The target, a sigma factor-like helix-turn-helix DNA-binding protein from Coprobacillaceae: MDIYRQIVNMGIDQLIDTSSLIQNIKKREMISYMEQCLLHLTQKQKTRIYKYYYQGKTKVSIAKEENVSEGAIRKSLSQSIYQLRKMMYVYLR

The starting design, a 94-residue minibinder: MEEEEEEEKLEFIAKLLAELIYATIEDILDLLEKLDEVDEDDIEFLKDAFEIAGDIAEEGKDEESLEKLLRILAIVQAYKDYVLEKIKKKKKKQ

Folding the sequences together gives this model.
Amino acid sequence: MDIYRQIVNMGIDQLIDTSSLIQNIKKREMISYMEQCLLHLTQKQKTRIYKYYYQGKTKVSIAKEENVSEGAIRKSLSQSIYQLRKMMYVYLR
Amino acid sequence: MEEEEEEEKLEFIAKLLAELIYATIEDILDLLEKLDEVDEDDIEFLKDAFEIAGDIAEEGKDEESLEKLLRILAIVQAYKDYVLEKIKKKKKKQ
């Protein structure tokens, strides 16, 4: 049984409390790293993820505010999440 | 005042981390469907990760919550790498 099968069998609850997959991350360094990742996004991208994910606005509402299509907002949000995932993959590896 | 701004920042980061987790899980599920080797234990594991991340991001406004979300993200990222390796092995056999 490989180590990843063992991880699945343990369950996520046990892993987040006792896992050694991530070294002890200092909470302050964690926040600073996320802020640095956000700096790699364009200002439009940052504004859109703040409006959508934090302020809870709909994609349609954001599109109206910016006079663009809803599809443009959807694509922009997806690209932003993709970029953040890539940067976090490097950080967490 | 700085404490309020810090708490808002933690909330925002928590919600973003949850979204990174969700997107990673969605990728894994798509990959598993292509393999046609979906194990019920794998689906339950990913479903639990999705639900727990959502619960933490919704209720958590502190650094402990962010640490938990980062651990989940690392776990699902590692699991995605595992699934990608399984796909590579299948392609070599074909």
């Amino acid at each position: 049984m490989d180590i990843y099968r063992q991880i699945v069998n343990m369950g996520i609850d046990q892993l987040i409390d006792t896992s050694s997959l991530i070294q002890n991350i200092k909470k302050r360094e964690m926040i600073s790293y996320m802020e640095q990742c956000l700096l790699h996004l364009t200002q439009k991208q940052k504004t859109r993820i703040y409006k959508y994910y934090y302020q809870g606005k709909t994609k349609v509402s954001i599109a109206k505010e910016e006079n663009v299509s809803e599809g443009a907002i959807r694509k922009s949000l997806s690209q932003s999440i993709y970029q953040l995932r890539k940067m976090m993959y490097v950080y967490l590896r | 005042m700085e404490e309020e701004e810090e708490e808002e920042k933690l909330e925002f980061i928590a919600k973003l981390l949850a979204e990174l987790i969700y997107a990673t899980i969605e990728d894994i599920l798509d990959l598993l469907e292509k393999l046609d080797e979906v194990d019920e234990d794998d689906i339950e594991f990913l479903k639990d990760a999705f639900e727990i991340a959502g619960d933490i991001a919704e209720e958590g406004k502190d650094e402990e919550s962010l640490e938990k979300l980062l651990r989940i993200l690392a776990i699902v990222q590692a699991y995605k790498d595992y699934v990608l390796e399984k796909i590579k092995k299948k392609k070599k056999k074909q």

The binder has three helices. Helix 1 lies along the target's M34, Y53, Y54 and R85, helix 2 meets its V8 and I12, and helix 3 reaches its Y4, I16, M30 and L92. All structures and binding effects here are computed, not measured. Each mutant is built on the best design so far, the parent.

## A49F and L66Y

Binder A49 touches the target's I12, and binder L66 its M30 and I31. With A49F and L66Y in place, the binder is predicted to roughly match the parent, which stays.

F49 adds the target's L15, while Y66 reaches its M34 and hydrogen-bonds to its M30 backbone. Binder F45 loses target L15, perhaps offsetting the gains.

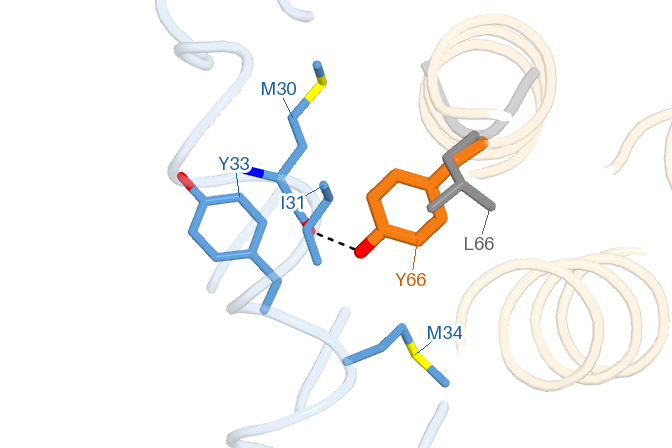
L66Y, with the old side chain gray, the new one orange, and target M30, I31, Y33 and M34 blue. In every panel, a dashed line is a polar contact in that particular model; the text follows the consensus of the predictions, so the two can differ.

## L10Q and L20M

In helix 1, L10 touches target I31, and L20 sits among target I81, L84, R85 and M88. In simulations, the L10Q/L20M mutant is predicted to bind more favorably than the parent, and takes its place.

Q10 hydrogen-bonds to target K27, and the flexible M20 trades target I81 for M34. Either the polar contact or a snugger hydrophobic fit could be responsible.

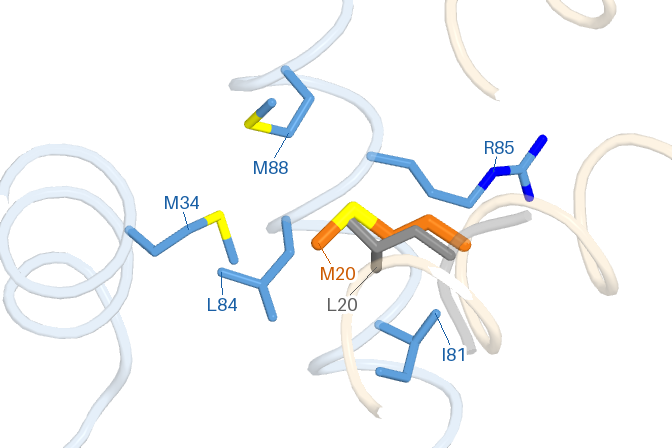
L20M among target M34, I81, L84, R85 and M88.

## L70F and L73A

In helix 3, L70 meets target M30 and L92, and L73 meets target M88 and L92. With L70F and L73A, the modelled interaction is severely undermined, and both are dropped.

F70 only grazes target M34, and A73 keeps just target M88. A rigid ring and a methyl group probably cannot fill this hydrophobic patch as the leucines do.

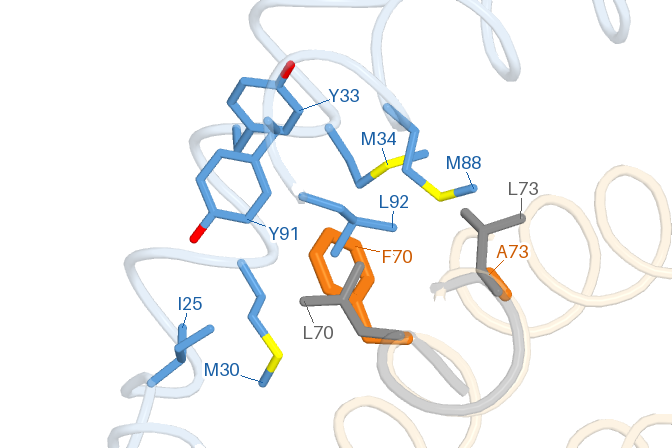
L70F and L73A near target M30, M34, M88 and L92.

## E8V and A74I

Binder E8 hydrogen-bonds to target Y54, and binder A74 touches target I22. Consider E8V with A74I, a pair that worsens predicted binding and is left behind.

Valine cannot make the hydrogen bond. I74 gains target L92, but nearby binder L73 and D81 lose packing, so the added bulk may disturb helix 3.

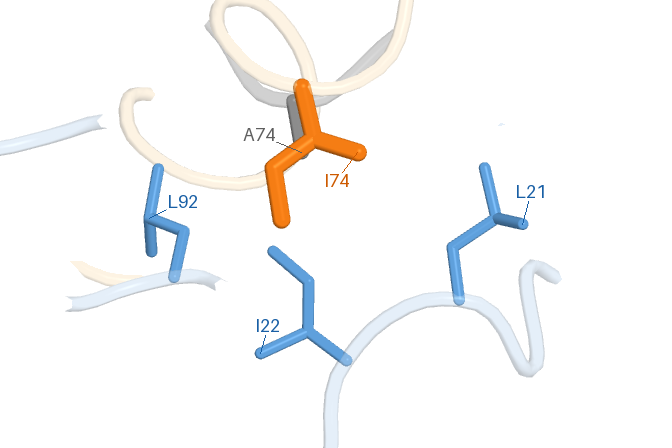
A74I beside target L21, I22 and L92.

## L16A, A49L and L73I

Binder L16 nestles among the target's M34, L38, I49, Y53 and L84. Binder A49 touches target I12, and binder L73 target M88 and L92. The predicted affinity with L16A, A49L and L73I falls far short of the parent's, so none is kept.

The mutant cannot be placed reliably on the target, leaving its contacts unknown. A cavity left by L16A is one plausible cause.

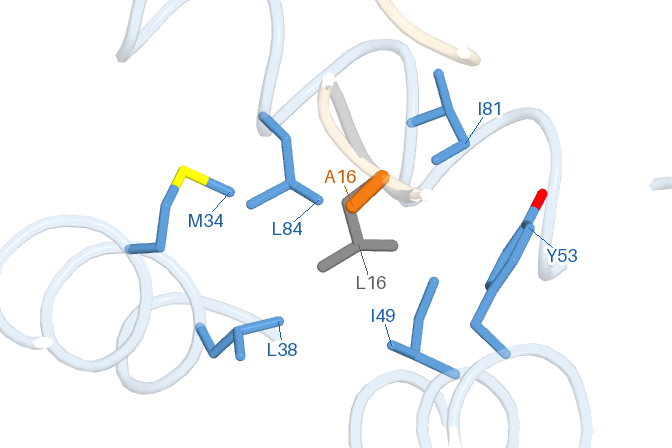
L16A, laid onto the parent's pose, among target M34, L38, I49 and Y53.

## L16M and R71I

L16M changes the same pocket residue, and R71I removes an arginine that hydrogen-bonds to the target's N24 and I16 backbone. With both in place, the binder is predicted to underperform badly, and the parent stays.

M16 retains only target I49 and Y53, while I71 rests against target I16, S19 and I22. Poorer pocket filling and the loss of a charged side chain may both matter.

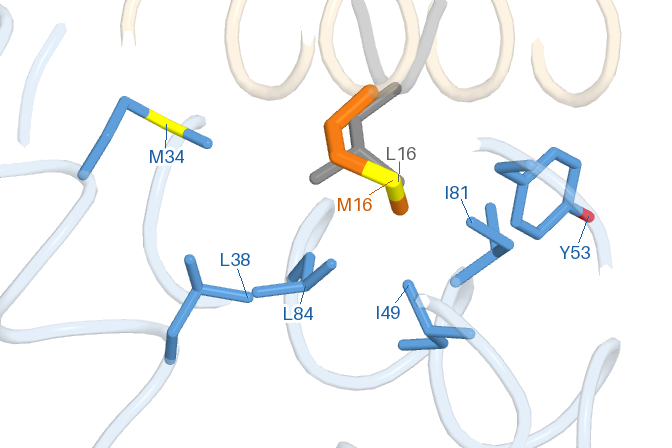
L16M among target M34, L38, I49, Y53 and L84.

## D39E, Y79L and Y82L

The binder's loop residue D39 hardly reaches target R5. In helix 3, Y79 touches target V8, and Y82 touches target Y4 and hydrogen-bonds to target D2. D39E, Y79L and Y82L together reinforce the computed interaction, giving a new parent.

E39, one carbon longer, forms a salt bridge with target R5. The leucines settle against target I3, Y4 and I7, which may suit compact hydrophobic partners. No mutation can be credited alone.

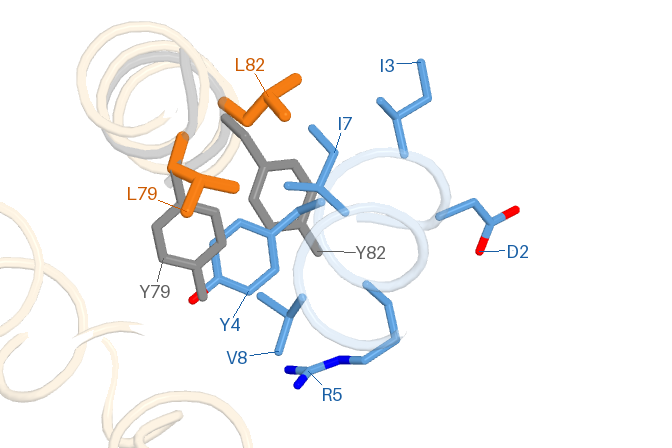
Y79L and Y82L beside target D2, I3, Y4, I7 and V8.

## E19A and I72Q

Binder E19 lies against target Y53 and I81, and binder I72 against target I12 and I16. In simulations, the E19A/I72Q mutant is predicted to bind far less favorably than the parent and is discarded.

A19 keeps its neighbors, but Q72 makes no lasting contact, and binder E39 loses its salt bridge. A polar amide facing isoleucines seems the likelier problem.

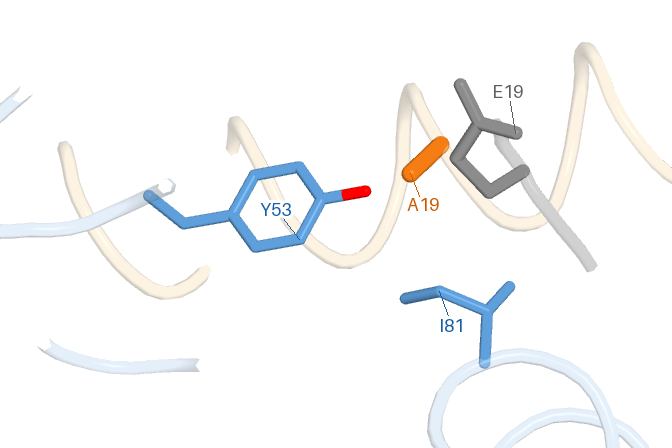
E19A beside target Y53 and I81.

## A23E and Q77A

Binder A23 touches target R85, and binder Q77 target Y89. Taken together, A23E and Q77A tend to worsen modelled binding, so neither is kept.

E23 meets target I81 and makes a backbone hydrogen bond with target R85, but no salt bridge, possibly leaving its charge uncompensated. A77 still touches target Y89, though binder D81 loses its hydrogen bond there.

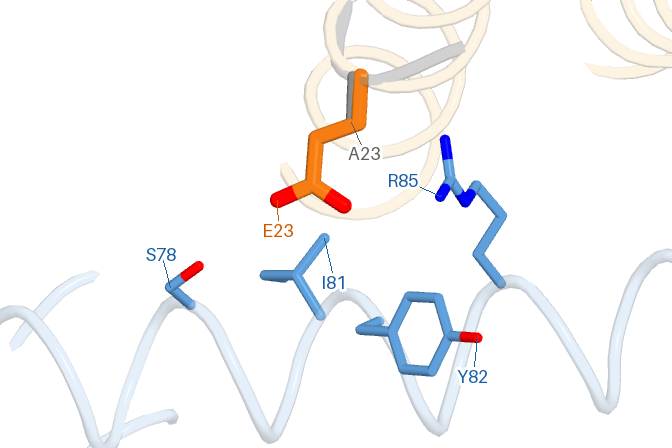
A23E near target S78, I81, Y82 and R85.

## T24I, R71Q and L82F

Binder T24 hydrogen-bonds to target R85, and binder R71 to the target's I16 backbone. Binder L82 touches target I3 and Y4. The affinity expected from T24I, R71Q and L82F trails the parent's by a wide margin, and all are dropped.

I24 touches target R85 without hydrogen bonding, Q71 merely brushes target I16 and I22, and F82 keeps the leucine's partners. Lost polar interactions may explain the decline.

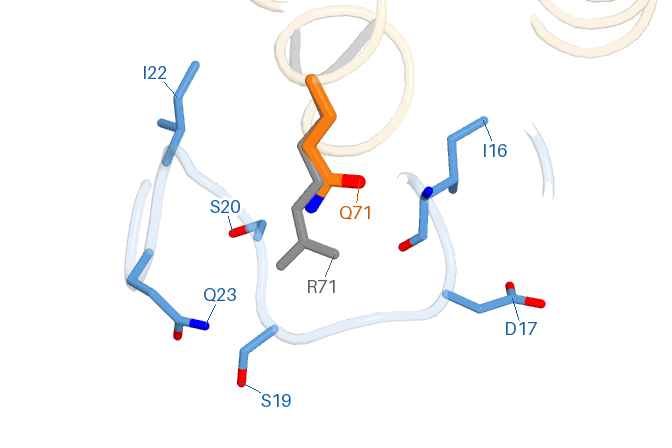
R71Q near target I16, D17, S19 and I22.

## A23Q and Q77N

Binder A23 and Q77 still face target R85 and Y89, respectively. With A23Q and Q77N in place, the binder is predicted to outbind the parent, and replaces it.

Q23 hydrogen-bonds to the target's S78 and R85 and to its backbone at S78 and Y82, while N77 keeps target Y89. Unlike glutamate, glutamine donates hydrogen bonds as well as accepting them, which probably suits this spot.

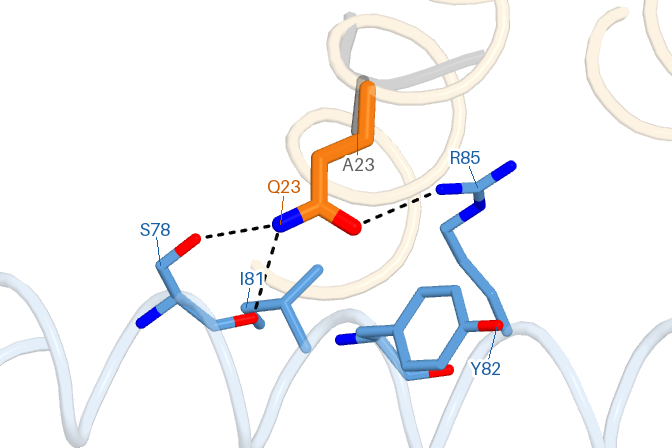
A23Q near target S78, I81, Y82 and R85.

## E8K and L70M

Binder E8 hydrogen-bonds to target Y54, and binder L70 sits among target I22, I25, M30 and L92. In simulations, the E8K/L70M mutant is predicted to bind about as favorably as the parent, which stays.

K8 touches target Y54 without the hydrogen bond, suggesting that bond is dispensable. M70 meets target M30, M88, Y91 and L92, apparently adapting where phenylalanine could not.

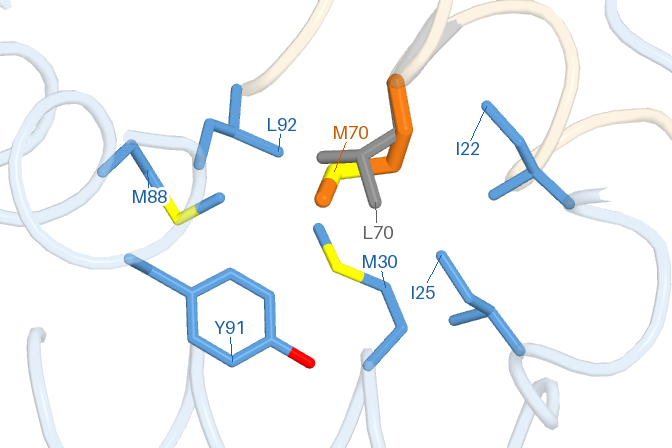
L70M among target I22, I25, M30, M88, Y91 and L92.

## L16I and D48R

Binder L16 contacts target M34, I49 and Y53, while D48 in helix 2 skims target I12. L16I and D48R leave the modelled interaction essentially undisturbed and are not carried forward.

The new isoleucine trades target I49 for I81, and R48 forms a salt bridge with target D13. Both changes may be neutral, or they may cancel.

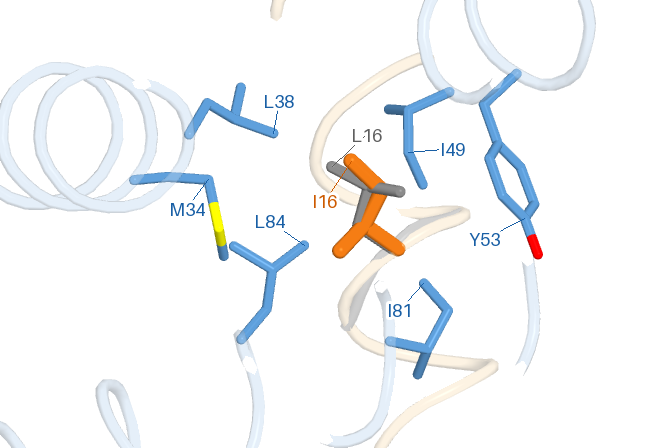
L16I among target M34, I49, Y53 and I81.

## E19D, R71K and K86Y

Binder E19 touches target Y53 and I81, binder R71 bonds to the target's I16 backbone, and binder K86 has no stable partner. Consider E19D, R71K and K86Y, which leave predicted binding about level. The parent stays.

D19 hydrogen-bonds to target Y53, and Y86 touches target M1. K71 loses the backbone bond, as isoleucine and glutamine did, so positive charge may matter more here than that bond.

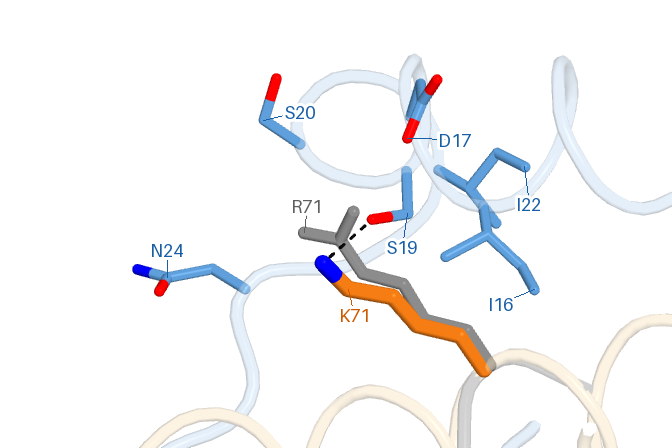
R71K near target I16, D17, S19 and I22.

## E19K, L32N and K68R

Binder E19 rests on target Y53 and I81, binder L32 grazes target Y4, and binder K68 touches target I16. The computed affinity with E19K, L32N and K68R trails the parent's, so they are set aside.

K19 and R68 keep the same partners, and N32 loses only a marginal one. The contacts do not explain this result.

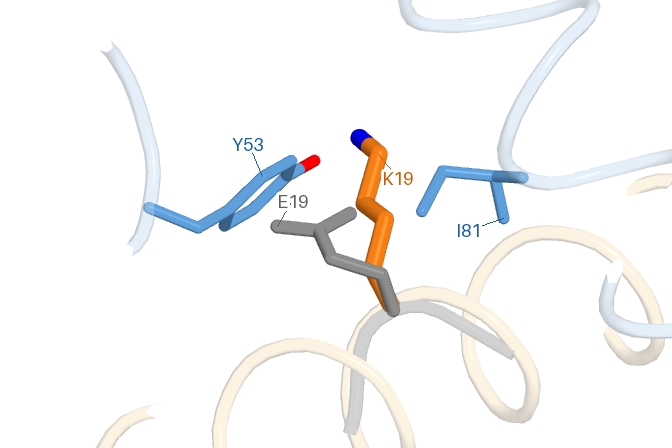
E19K beside target Y53 and I81.

## D42R and L82Y

Binder D42 hydrogen-bonds to target Y4 and forms a salt bridge with target R5. Binder L82 touches target I3 and Y4. With D42R and L82Y in place, the binder is predicted to underperform the parent, and neither is kept.

R42 still touches target Y4 but loses those polar bonds. A positive charge near target R5 probably costs more than binder Y82 recovers by hydrogen bonding to target D2.

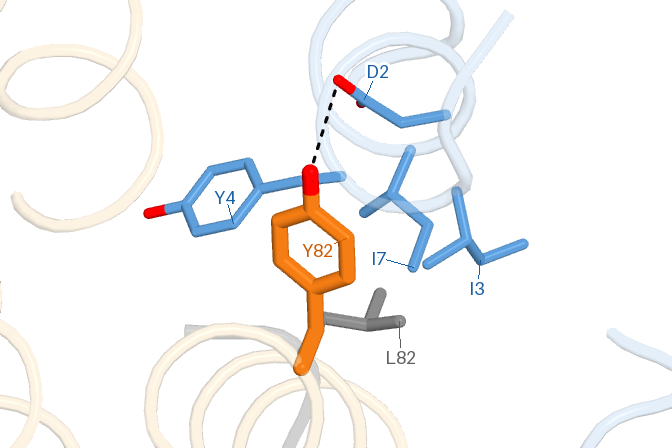
L82Y beside target D2, I3, Y4 and I7.

## What this target wants

The best design carries L10Q, L20M, A23Q, D39E, Q77N, Y79L and Y82L, and is predicted to bind far better than the start: MEEEEEEEKQEFIAKLLAEMIYQTIEDILDLLEKLDEVEEDDIEFLKDAFEIAGDIAEEGKDEESLEKLLRILAIVNALKDLVLEKIKKKKKKQ

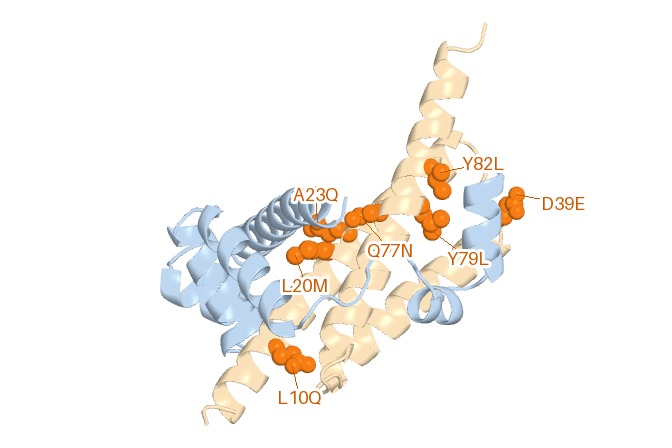
The final complex, with the target pale blue, the binder pale orange and side chains that differ from the start as orange spheres.

Since the mutations come in groups, lessons about single positions are inferences. The predictions favor a broad hydrophobic binder face: aromatic F12 and F45, medium-sized nonpolar side chains at 16, 70, 72 and 73, methionine at 20, and leucines at 79 and 82.

Around that face, they favor acids at binder 39 and 42 for target R5, glutamine at 10 for target K27, and a positive residue at binder 71. Target R85 is well served by the binder's Q23, T24 and D27.

They disfavor binders that shrink 16 or 73 to alanine, put a ring at 70, make 72 polar, place an acid at 23, neutralize 71 or reverse the charge at 42.